Scientist: A tyrosine in a loop of the target has all three helices of the binder gathered around it. The target is a DUF1768 domain-containing protein from Bacteroidota, and the binder is a 64-residue minibinder.

Target sequence: MKYSNEWLLQHLASGRDFSYLFFWGHRPLASGKIGRSCLSQWFASGFTHAGIHYPTAEHWMMAGKARHFNDEEILAKVLQTNDPMQAKKLGRKVSNFSVESWREVMTDLVAEGSYHKFVQNPRLRDFLLATGEKVLVEASPYDQVWGIGMGAQDQRANHPEQWQGTNWLGWCLMEARDRIRQQR

Starting binder: QRFPDRDLTDREAAELIERLFEQLELFDDPYGPDARAIRSEVERIAAGHPSAYQKALDLFYSSI

This is the structural model for those sequences.
Amino acid sequence: MKYSNEWLLQHLASGRDFSYLFFWGHRPLASGKIGRSCLSQWFASGFTHAGIHYPTAEHWMMAGKARHFNDEEILAKVLQTNDPMQAKKLGRKVSNFSVESWREVMTDLVAEGSYHKFVQNPRLRDFLLATGEKVLVEASPYDQVWGIGMGAQDQRANHPEQWQGTNWLGWCLMEARDRIRQQR
Amino acid sequence: QRFPDRDLTDREAAELIERLFEQLELFDDPYGPDARAIRSEVERIAAGHPSAYQKALDLFYSSI
């Protein structure tokens, strides 16, 4: 993983300026245009990998979690629902769960899922590429693992040294953006 | 939008906060006034039940 909070802080300390794109929420725009909600793990964004269909990136992550812990029953249930909230709840029931073991693989897994999601959905891919060099930030007031633990309207969101979360979804999306960009 | 007036146990508070997180995901604009009302209710319950709040965060948002 190239990107992290540490990566960002080191570049800021060296005098580099960044633009930020804050996102939180998964509902599509009423206009039908693609907006920043497409960056959410819950955005309806079907893709296929190794012959298996995933309705959202959340399904990809929860299926990957079930596979990592060898829970075929939960895996089958995750792949049978279309609801990302149900997929998330199923992921909590994965047997023999170890947070240390999961943390070793979860960011690479989500970065890979993000690649497939955006490369297989051209309108979403175009949105992601159009973000240019912006730092992508999940401005969730609650999620301190995948987001920054504060909303976009919090003045501290513009000061990464004051973030209350690790923003791993943002970094995974930027990895996917780089990977897609390198394809041409 | 009134939640129970009685004192909540930590278990009841955690379950209620999880339902509020689920409701929050239903709004088109997570920063709009309806979503803000849900977030304010989470903060009110969390102030009385900080360990229940952390448990609900871990279960709903963190990958534990």
């Amino acid at each position: 993983m190239k990107y992290s909070n540490e990566w960002l802080l080191q570049h800021l300390a060296s005098g580099r300026d960044f633009s930020y794109l804050f996102f939180w929420g998964h509902r599509p725009l009423a206009s039908g245009k693609i907006g920043r909600s497409c960056l959410s793990q819950w955005f309806a964004s079907g893709f296929t990998h190794a012959g298996i269909h995933y309705p959202t990136a959340e399904h990809w992550m929860m299926a990957g979690k079930a596979r990592h812990f060898n829970d075929e029953e939960i895996l089958a249930k995750v792949l049978q629902t279309n609801d990302p909230m149900q997929a998330k709840k199923l992921g909590r029931k994965v047997s023999n769960f170890s947070v240390e073991s999961w943390r070793e693989v979860m960011t690479d897994l989500v970065a890979e899922g993000s690649y497939h999601k955006f490369v297989q959905n051209p309108r979403l891919r175009d949105f992601l590429l159009a973000t240019g060099e912006k730092v992508l930030v999940e401005a969730s007031p609650y999620d301190q693992v995948w987001g920054i633990g504060m909303g976009a309207q919090d003045q501290r969101a513009n000061h990464p040294e004051q973030w209350q979360g690790t923003n791993w979804l943002g970094w995974c999306l930027m990895e996917a953006r780089d990977r897609i960009r390198q394809q041409r | 939008q009134r939640f129970p007036d009685r004192d909540l146990t930590d278990r009841e508070a955690a379950e209620l906060i999880e339902r509020l997180f689920e409701q929050l995901e239903l709004f088109d604009d997570p920063y709009g006034p309806d979503a803000r009302a849900i977030r304010s209710e989470v903060e009110r319950i969390a102030a009385g039940h900080p360990s229940a709040y952390q448990k609900a965060l871990d279960l709903f948002y963190s990958s534990i």

What else is at the site?

Colleague: Near that tyrosine, Tyr142, the target offers Trp24 and Arg27 in another loop, while its helices supply Met85 and the basic Lys65, Lys88, Lys89 and Arg92. Every structure and binding outcome here is a prediction from modelling, not a measurement. Each round is compared with the template, meaning the best design so far.

Scientist: Take glutamine in place of the binder's Arg39, in helix 2. Tighter, looser or the same?

Colleague: Tighter, by prediction, so it becomes the template. Arginine lies against the target's Trp24 and Tyr142, while glutamine keeps only Tyr142, and the binder's Tyr31 loses a hydrogen bond to the backbone of target Ala152. Those losses don't explain a gain, though a shorter, uncharged side chain may sit more easily by the ring.

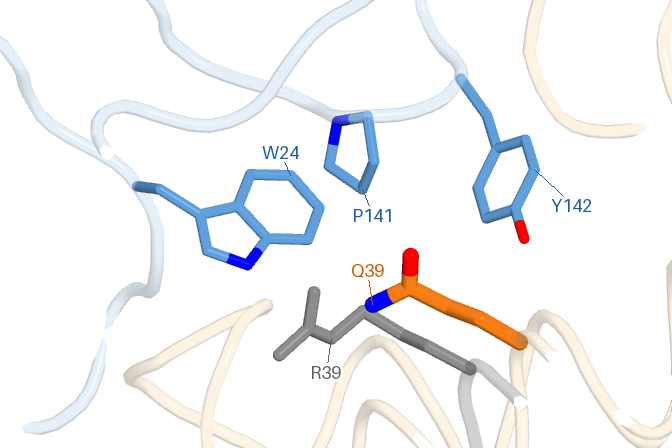
Glutamine (new, orange) in place of Arg39 (old, gray), with target Trp24, Pro141 and Tyr142 in blue. Dashes in these pictures mark polar contacts in a single prediction; the text counts only contacts that most of the models share.

Scientist: How do leucines in place of both Phe27 and Gln39 stack up?

Colleague: Roughly level in predicted binding, so the template stays. Binder position 27, in a loop, has no steady contact either way. Leu39 adds target Pro141 to Tyr142. Elsewhere, binder Val42 reaches Tyr142, and Leu26 meets target Met85 but loses its backbone hydrogen bond to target Arg27. The changes may cancel.

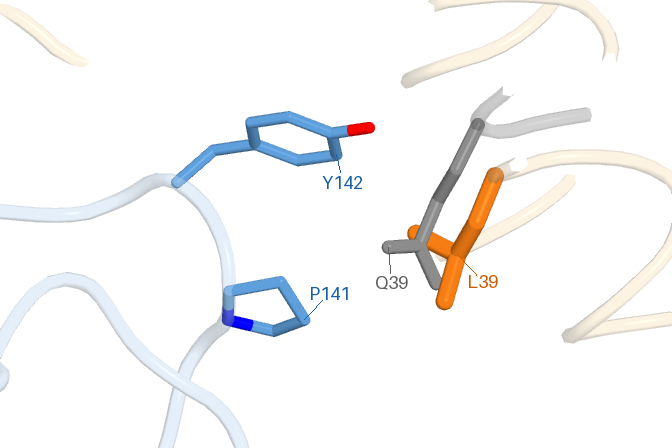
Leucine in place of Gln39, with target Pro141 and Tyr142.

Scientist: Does proline in place of Glu25, in helix 1, retain the template's binding, exceed it or fall short?

Colleague: It is predicted to retain it, and isn't carried forward. Both side chains rest against the target's Trp42, which suggests that this contact doesn't need a negative charge.

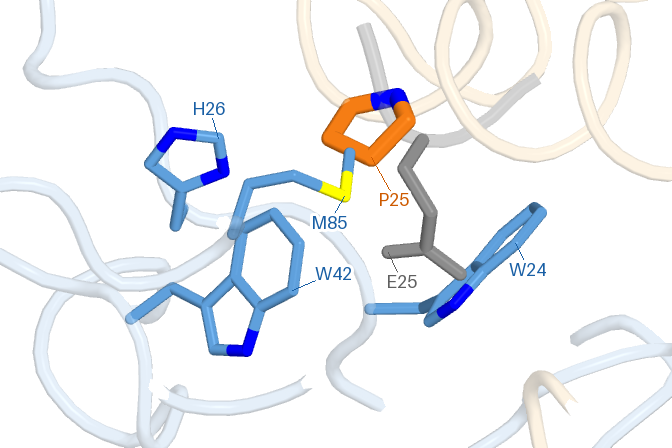
Proline in place of Glu25, with target Trp24, His26, Trp42 and Met85.

Scientist: What's the verdict on leucine in place of Tyr61, in helix 3?

Colleague: Looser, the prediction says, and it is dropped. The binder's tyrosine lies against target Tyr142 and Asp143. The variant can't be placed reliably, so its contacts are unknown, but leucine probably can't reproduce the ring's broad face or its polar tip.

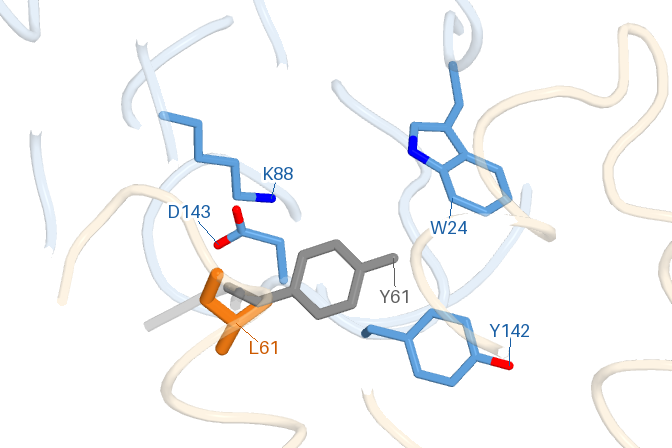
Leucine in place of Tyr61, with target Trp24, Lys88, Tyr142 and Asp143.

Scientist: Where does leucine in place of Glu25, with glutamate in place of Leu57, stand?

Colleague: Behind the template in computed binding, so neither is kept. Glu25 touches target Trp42, and Leu57, in helix 3, touches Tyr142. The variant's position is uncertain. A charge among the nonpolar groups around Tyr142 could be costly, but this round can't separate the swaps.

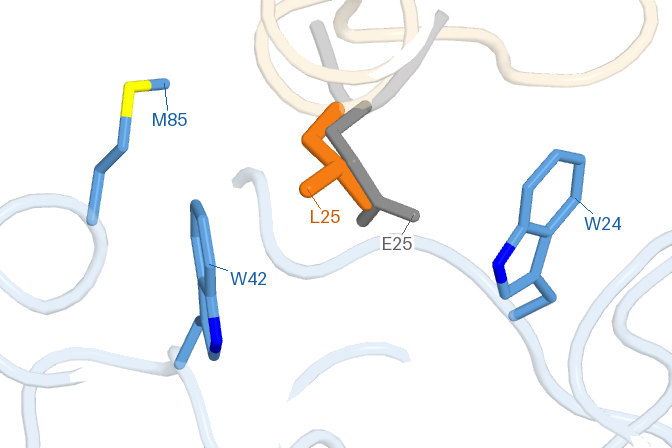
Leucine in place of Glu25, with target Trp24, Trp42 and Met85.

Scientist: And how does glutamate in place of Asp28 compare?

Colleague: It retains the predicted binding, and the template is unchanged. Either acid leans on the target's Arg27 from the binder's loop. The charge is the same, and the extra length seems to make little difference.

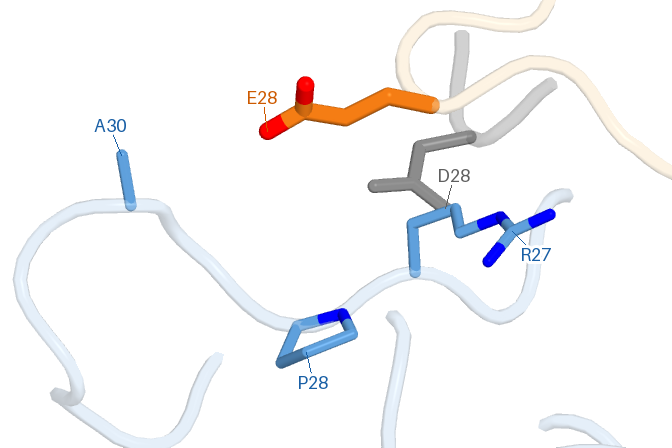
Glutamate in place of Asp28, with the old binder overlaid on the new pose beside target Arg27, Pro28 and Ala30.

Scientist: Leucines in place of Phe60 and Ile64: tighter or looser?

Colleague: Predicted looser, so both are discarded. In the template, Phe60 in helix 3 contacts target Met85 and Lys88, with a backbone hydrogen bond to the lysine. Ile64, the tail residue, sits against target Trp102, Met106 and Trp146. No dependable arrangement emerges for the variant. Leucine keeps the nonpolar character at both places, so size or shape may matter at one or both.

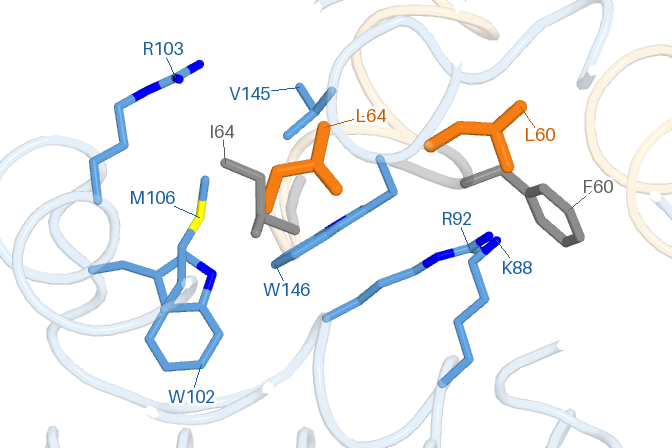
Leucines in place of Phe60 and Ile64, with target residues including Lys88, Trp102, Met106 and Trp146.

Scientist: How does aspartate in place of Leu24, in helix 1, stack up?

Colleague: Far behind in the prediction, and it isn't kept. The leucine covers part of target Tyr142, and the model can't settle where the variant sits. Aspartate probably removes nonpolar cover while putting a charge where it is hard to keep hydrated.

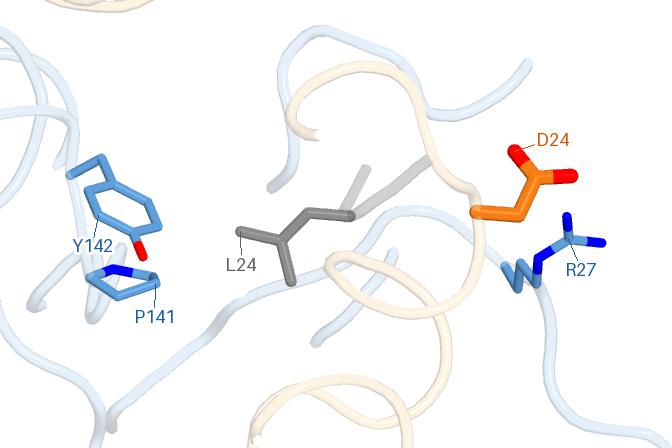
Aspartate in place of Leu24, with the variant overlaid on the earlier pose beside target Arg27, Pro141 and Tyr142.

Scientist: Does glutamine in place of Phe27, with asparagine in place of Ser63, match the template?

Colleague: It exceeds it in predicted binding, and the pair goes into the template. Binder position 27 goes from no steady contact to grazing the target's Arg27. At the end of helix 3, Ser63 only brushes target Lys65, Arg92 and Phe97, whereas Asn63 makes a backbone hydrogen bond to Lys65. That bond may help, as may removing an idle nonpolar ring, but neither swap can take the credit alone.

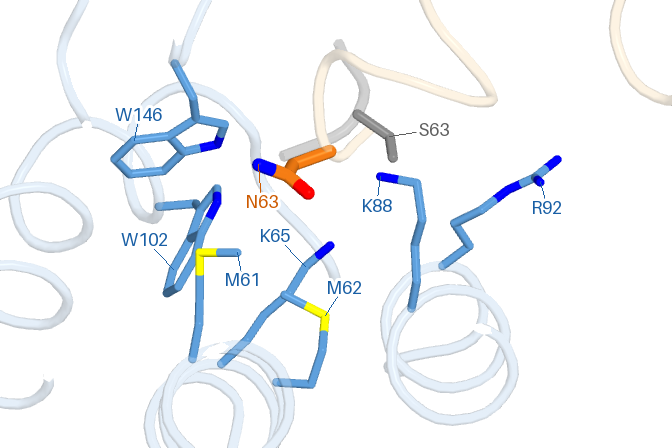
Asparagine in place of Ser63, with target residues including Lys65, Arg92 and Trp102.

Scientist: Your verdict on tyrosine in place of Phe21, with phenylalanine in place of Ser62?

Colleague: Much looser, as modelled, so the template stands. Phe21, in helix 1, presses against target Tyr142, while Ser62, in helix 3, skims target Arg103 and Val145. The variant has no trustworthy placement. A buried hydroxyl at 21 or a crowding ring at 62 could be responsible, or both.

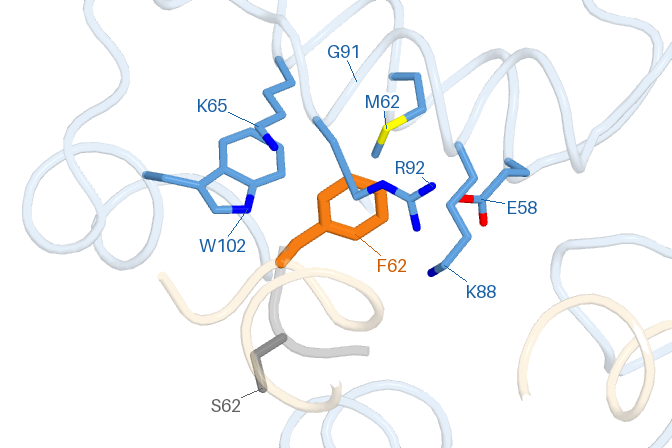
Phenylalanine in place of Ser62, with target residues including Glu58, Lys65, Lys88 and Trp102.

Scientist: Where does arginine in place of Val42, in helix 2, land?

Colleague: Far behind the template, by prediction, and it is set aside. The valine is part of the nonpolar rim around target Tyr142. With no reliable model of the variant's contacts, I can only infer that a long, charged side chain fits poorly there.

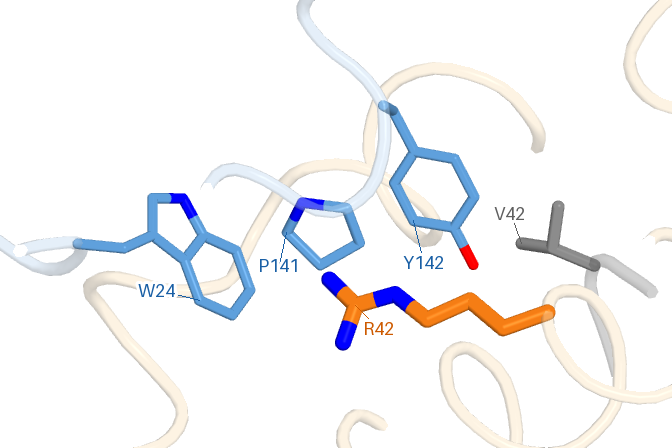
Arginine in place of Val42, with the variant overlaid on the earlier pose beside target Trp24, Pro141 and Tyr142.

Scientist: Does isoleucine in place of Val42 retain, exceed or fall short?

Colleague: It exceeds the template's computed binding and replaces it. Isoleucine still meets target Tyr142, and its extra carbon plausibly fills the space better while staying branched and nonpolar. Elsewhere, binder Leu26 gains target Met85 but loses its backbone bond to target Arg27, and binder Asp28 goes from a salt bridge with that arginine to simple contact.

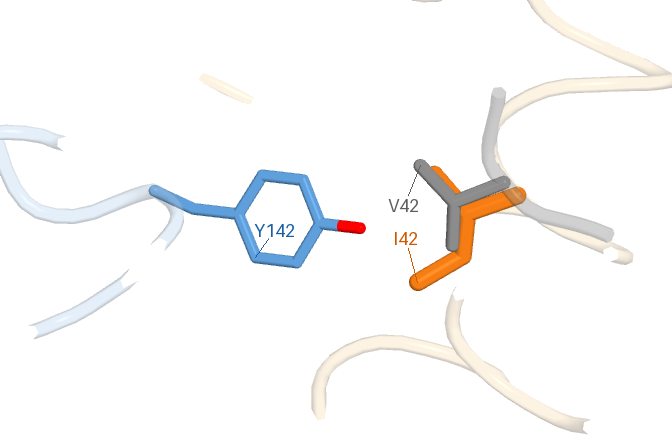
Isoleucine in place of Val42, with target Tyr142.

Scientist: Arginine in place of Ile64: tighter, looser or the same?

Colleague: Predicted tighter, making it the new template. In the outgoing template's model, Ile64 touches target Arg92 and makes a backbone hydrogen bond to Lys65. Arginine instead forms salt bridges with target Glu58 and Asp143, lies along Lys88 and makes a backbone hydrogen bond to Trp102. Binder Leu59 also picks up Arg92. The long, positive side chain seems to reach acids that isoleucine can't pair with.

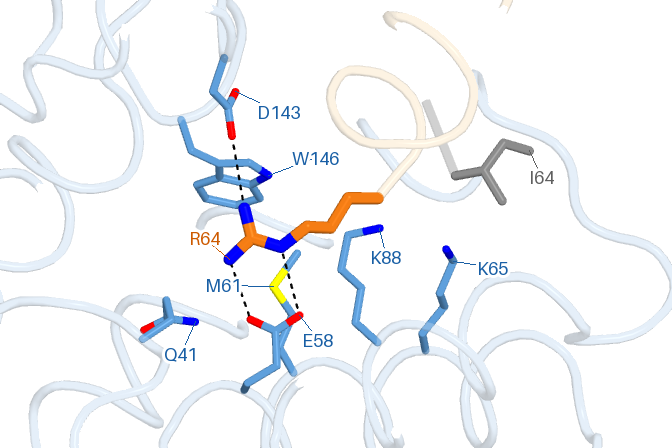
Arginine in place of Ile64, with the old binder overlaid on the new pose among target residues including Glu58, Lys88 and Asp143.

Scientist: How does tyrosine in place of Leu26, at the end of helix 1, stack up?

Colleague: Behind in predicted binding, so leucine stays. Both make a backbone hydrogen bond to target Arg27 and touch Met85, and binder Phe60 even gains Met85 in the variant. The contacts don't explain the loss.

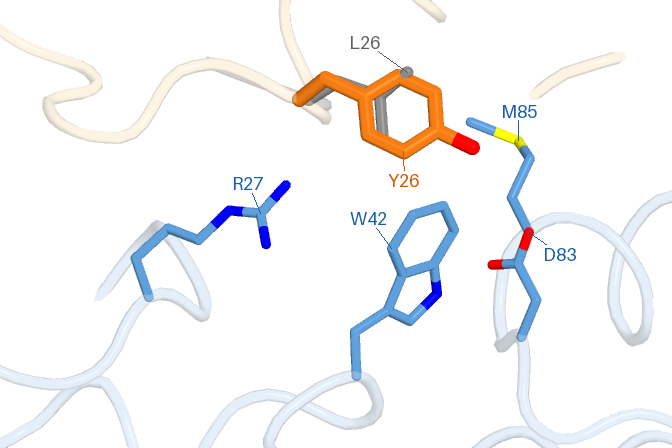
Tyrosine in place of Leu26, with target Arg27, Trp42, Asp83 and Met85.

Scientist: Does tryptophan in place of Asp28, with methionine in place of Gln39, keep pace?

Colleague: It is predicted to fall short, and neither is kept. Asp28, which again forms a salt bridge with target Arg27 in this template, gives way to a ring resting on Arg27 and Pro28. Met39 adds target Pro141 to Tyr142, and binder Leu59 loses Arg92. The missing charge pair may matter, though the swaps aren't tested separately.

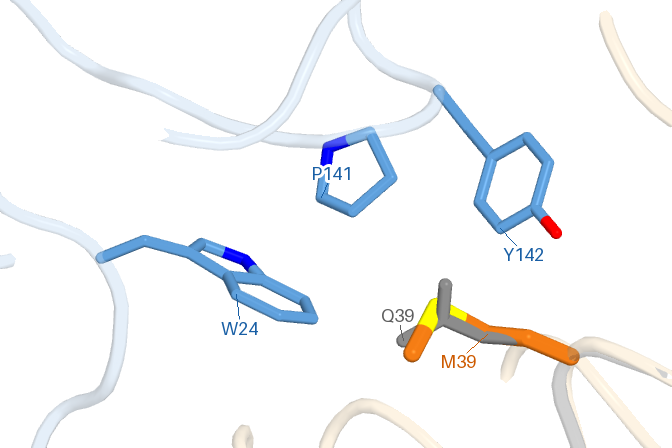
Methionine in place of Gln39, with target Trp24, Pro141 and Tyr142.

Scientist: What's the verdict on lysines in place of Glu18 and Arg64?

Colleague: Much looser in the prediction, so both are dropped. Glu18, in helix 1, forms a salt bridge with target Arg92, and Arg64 pairs with Glu58 and Asp143. The variant's binding mode is unresolved. Lys18 could repel Arg92, and Lys64 lacks arginine's forked head for spanning acids, so either might contribute.

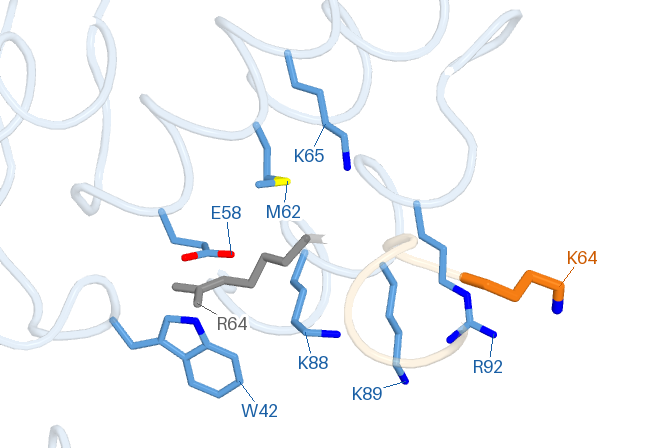
Lysine in place of Arg64, with the variant overlaid on the earlier pose among target residues including Glu58, Lys65 and Lys88.

Scientist: Where does arginine in place of the binder's Gln27 stand?

Colleague: Roughly level, as computed, so glutamine stays. Either one only grazes the target's Arg27, which probably leaves the side chain here with little influence.

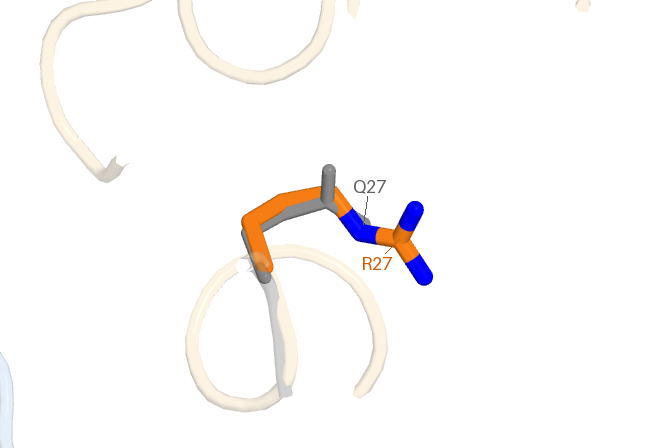
Arginine in place of Gln27, with no target residue close enough to be drawn.

Scientist: Which design is best overall?

Colleague: The one carrying Gln27, Gln39, Ile42, Asn63 and Arg64. Its predicted binding is far better than the starting binder's, and its interface is modelled with confidence.

Final binder: QRFPDRDLTDREAAELIERLFEQLELQDDPYGPDARAIQSEIERIAAGHPSAYQKALDLFYSNR

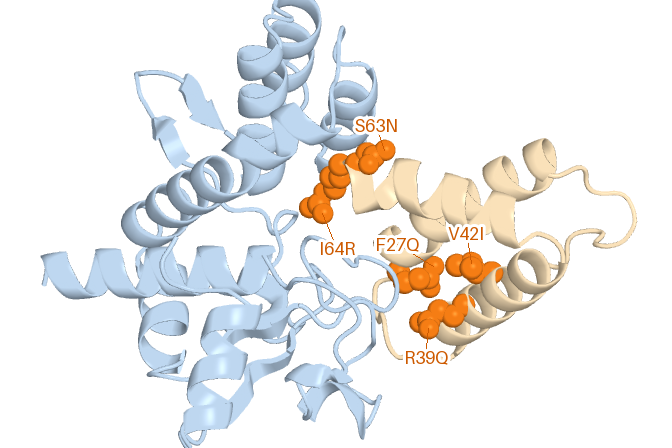
The final complex, with the target pale blue, the binder pale orange and side chains that differ from the start as orange spheres.

Scientist: So what does this target want from a binder?

Colleague: The predictions favor enclosing its Tyr142 with the binder's Phe21, Leu24, Ile42, Tyr53, Leu57 and Tyr61, plus a neutral glutamine at 39. Single swaps support leucine over aspartate at 24, isoleucine over valine or arginine at 42, and tyrosine over leucine at 61.

Around that core, they favor complementary charges: binder Arg64 reaching target Glu58 and Asp143, and binder Glu18, Glu22 and Asp28 facing target Arg92, Lys89 and Arg27. The evidence is firmest for Arg64, since those acids are either untested or removed only alongside another swap. Binder Leu26 against target Met85, Phe60 against Lys88 and Asn63 beside Lys65 complete the edges, while positions 25 and 27 tolerate some variety.

The predictions argue against a charge at 24 or 42, leucine at 61 and a bulky tyrosine at 26. Nor is touching more of the target enough, since the variants that reach Pro141 from position 39 show no predicted gain.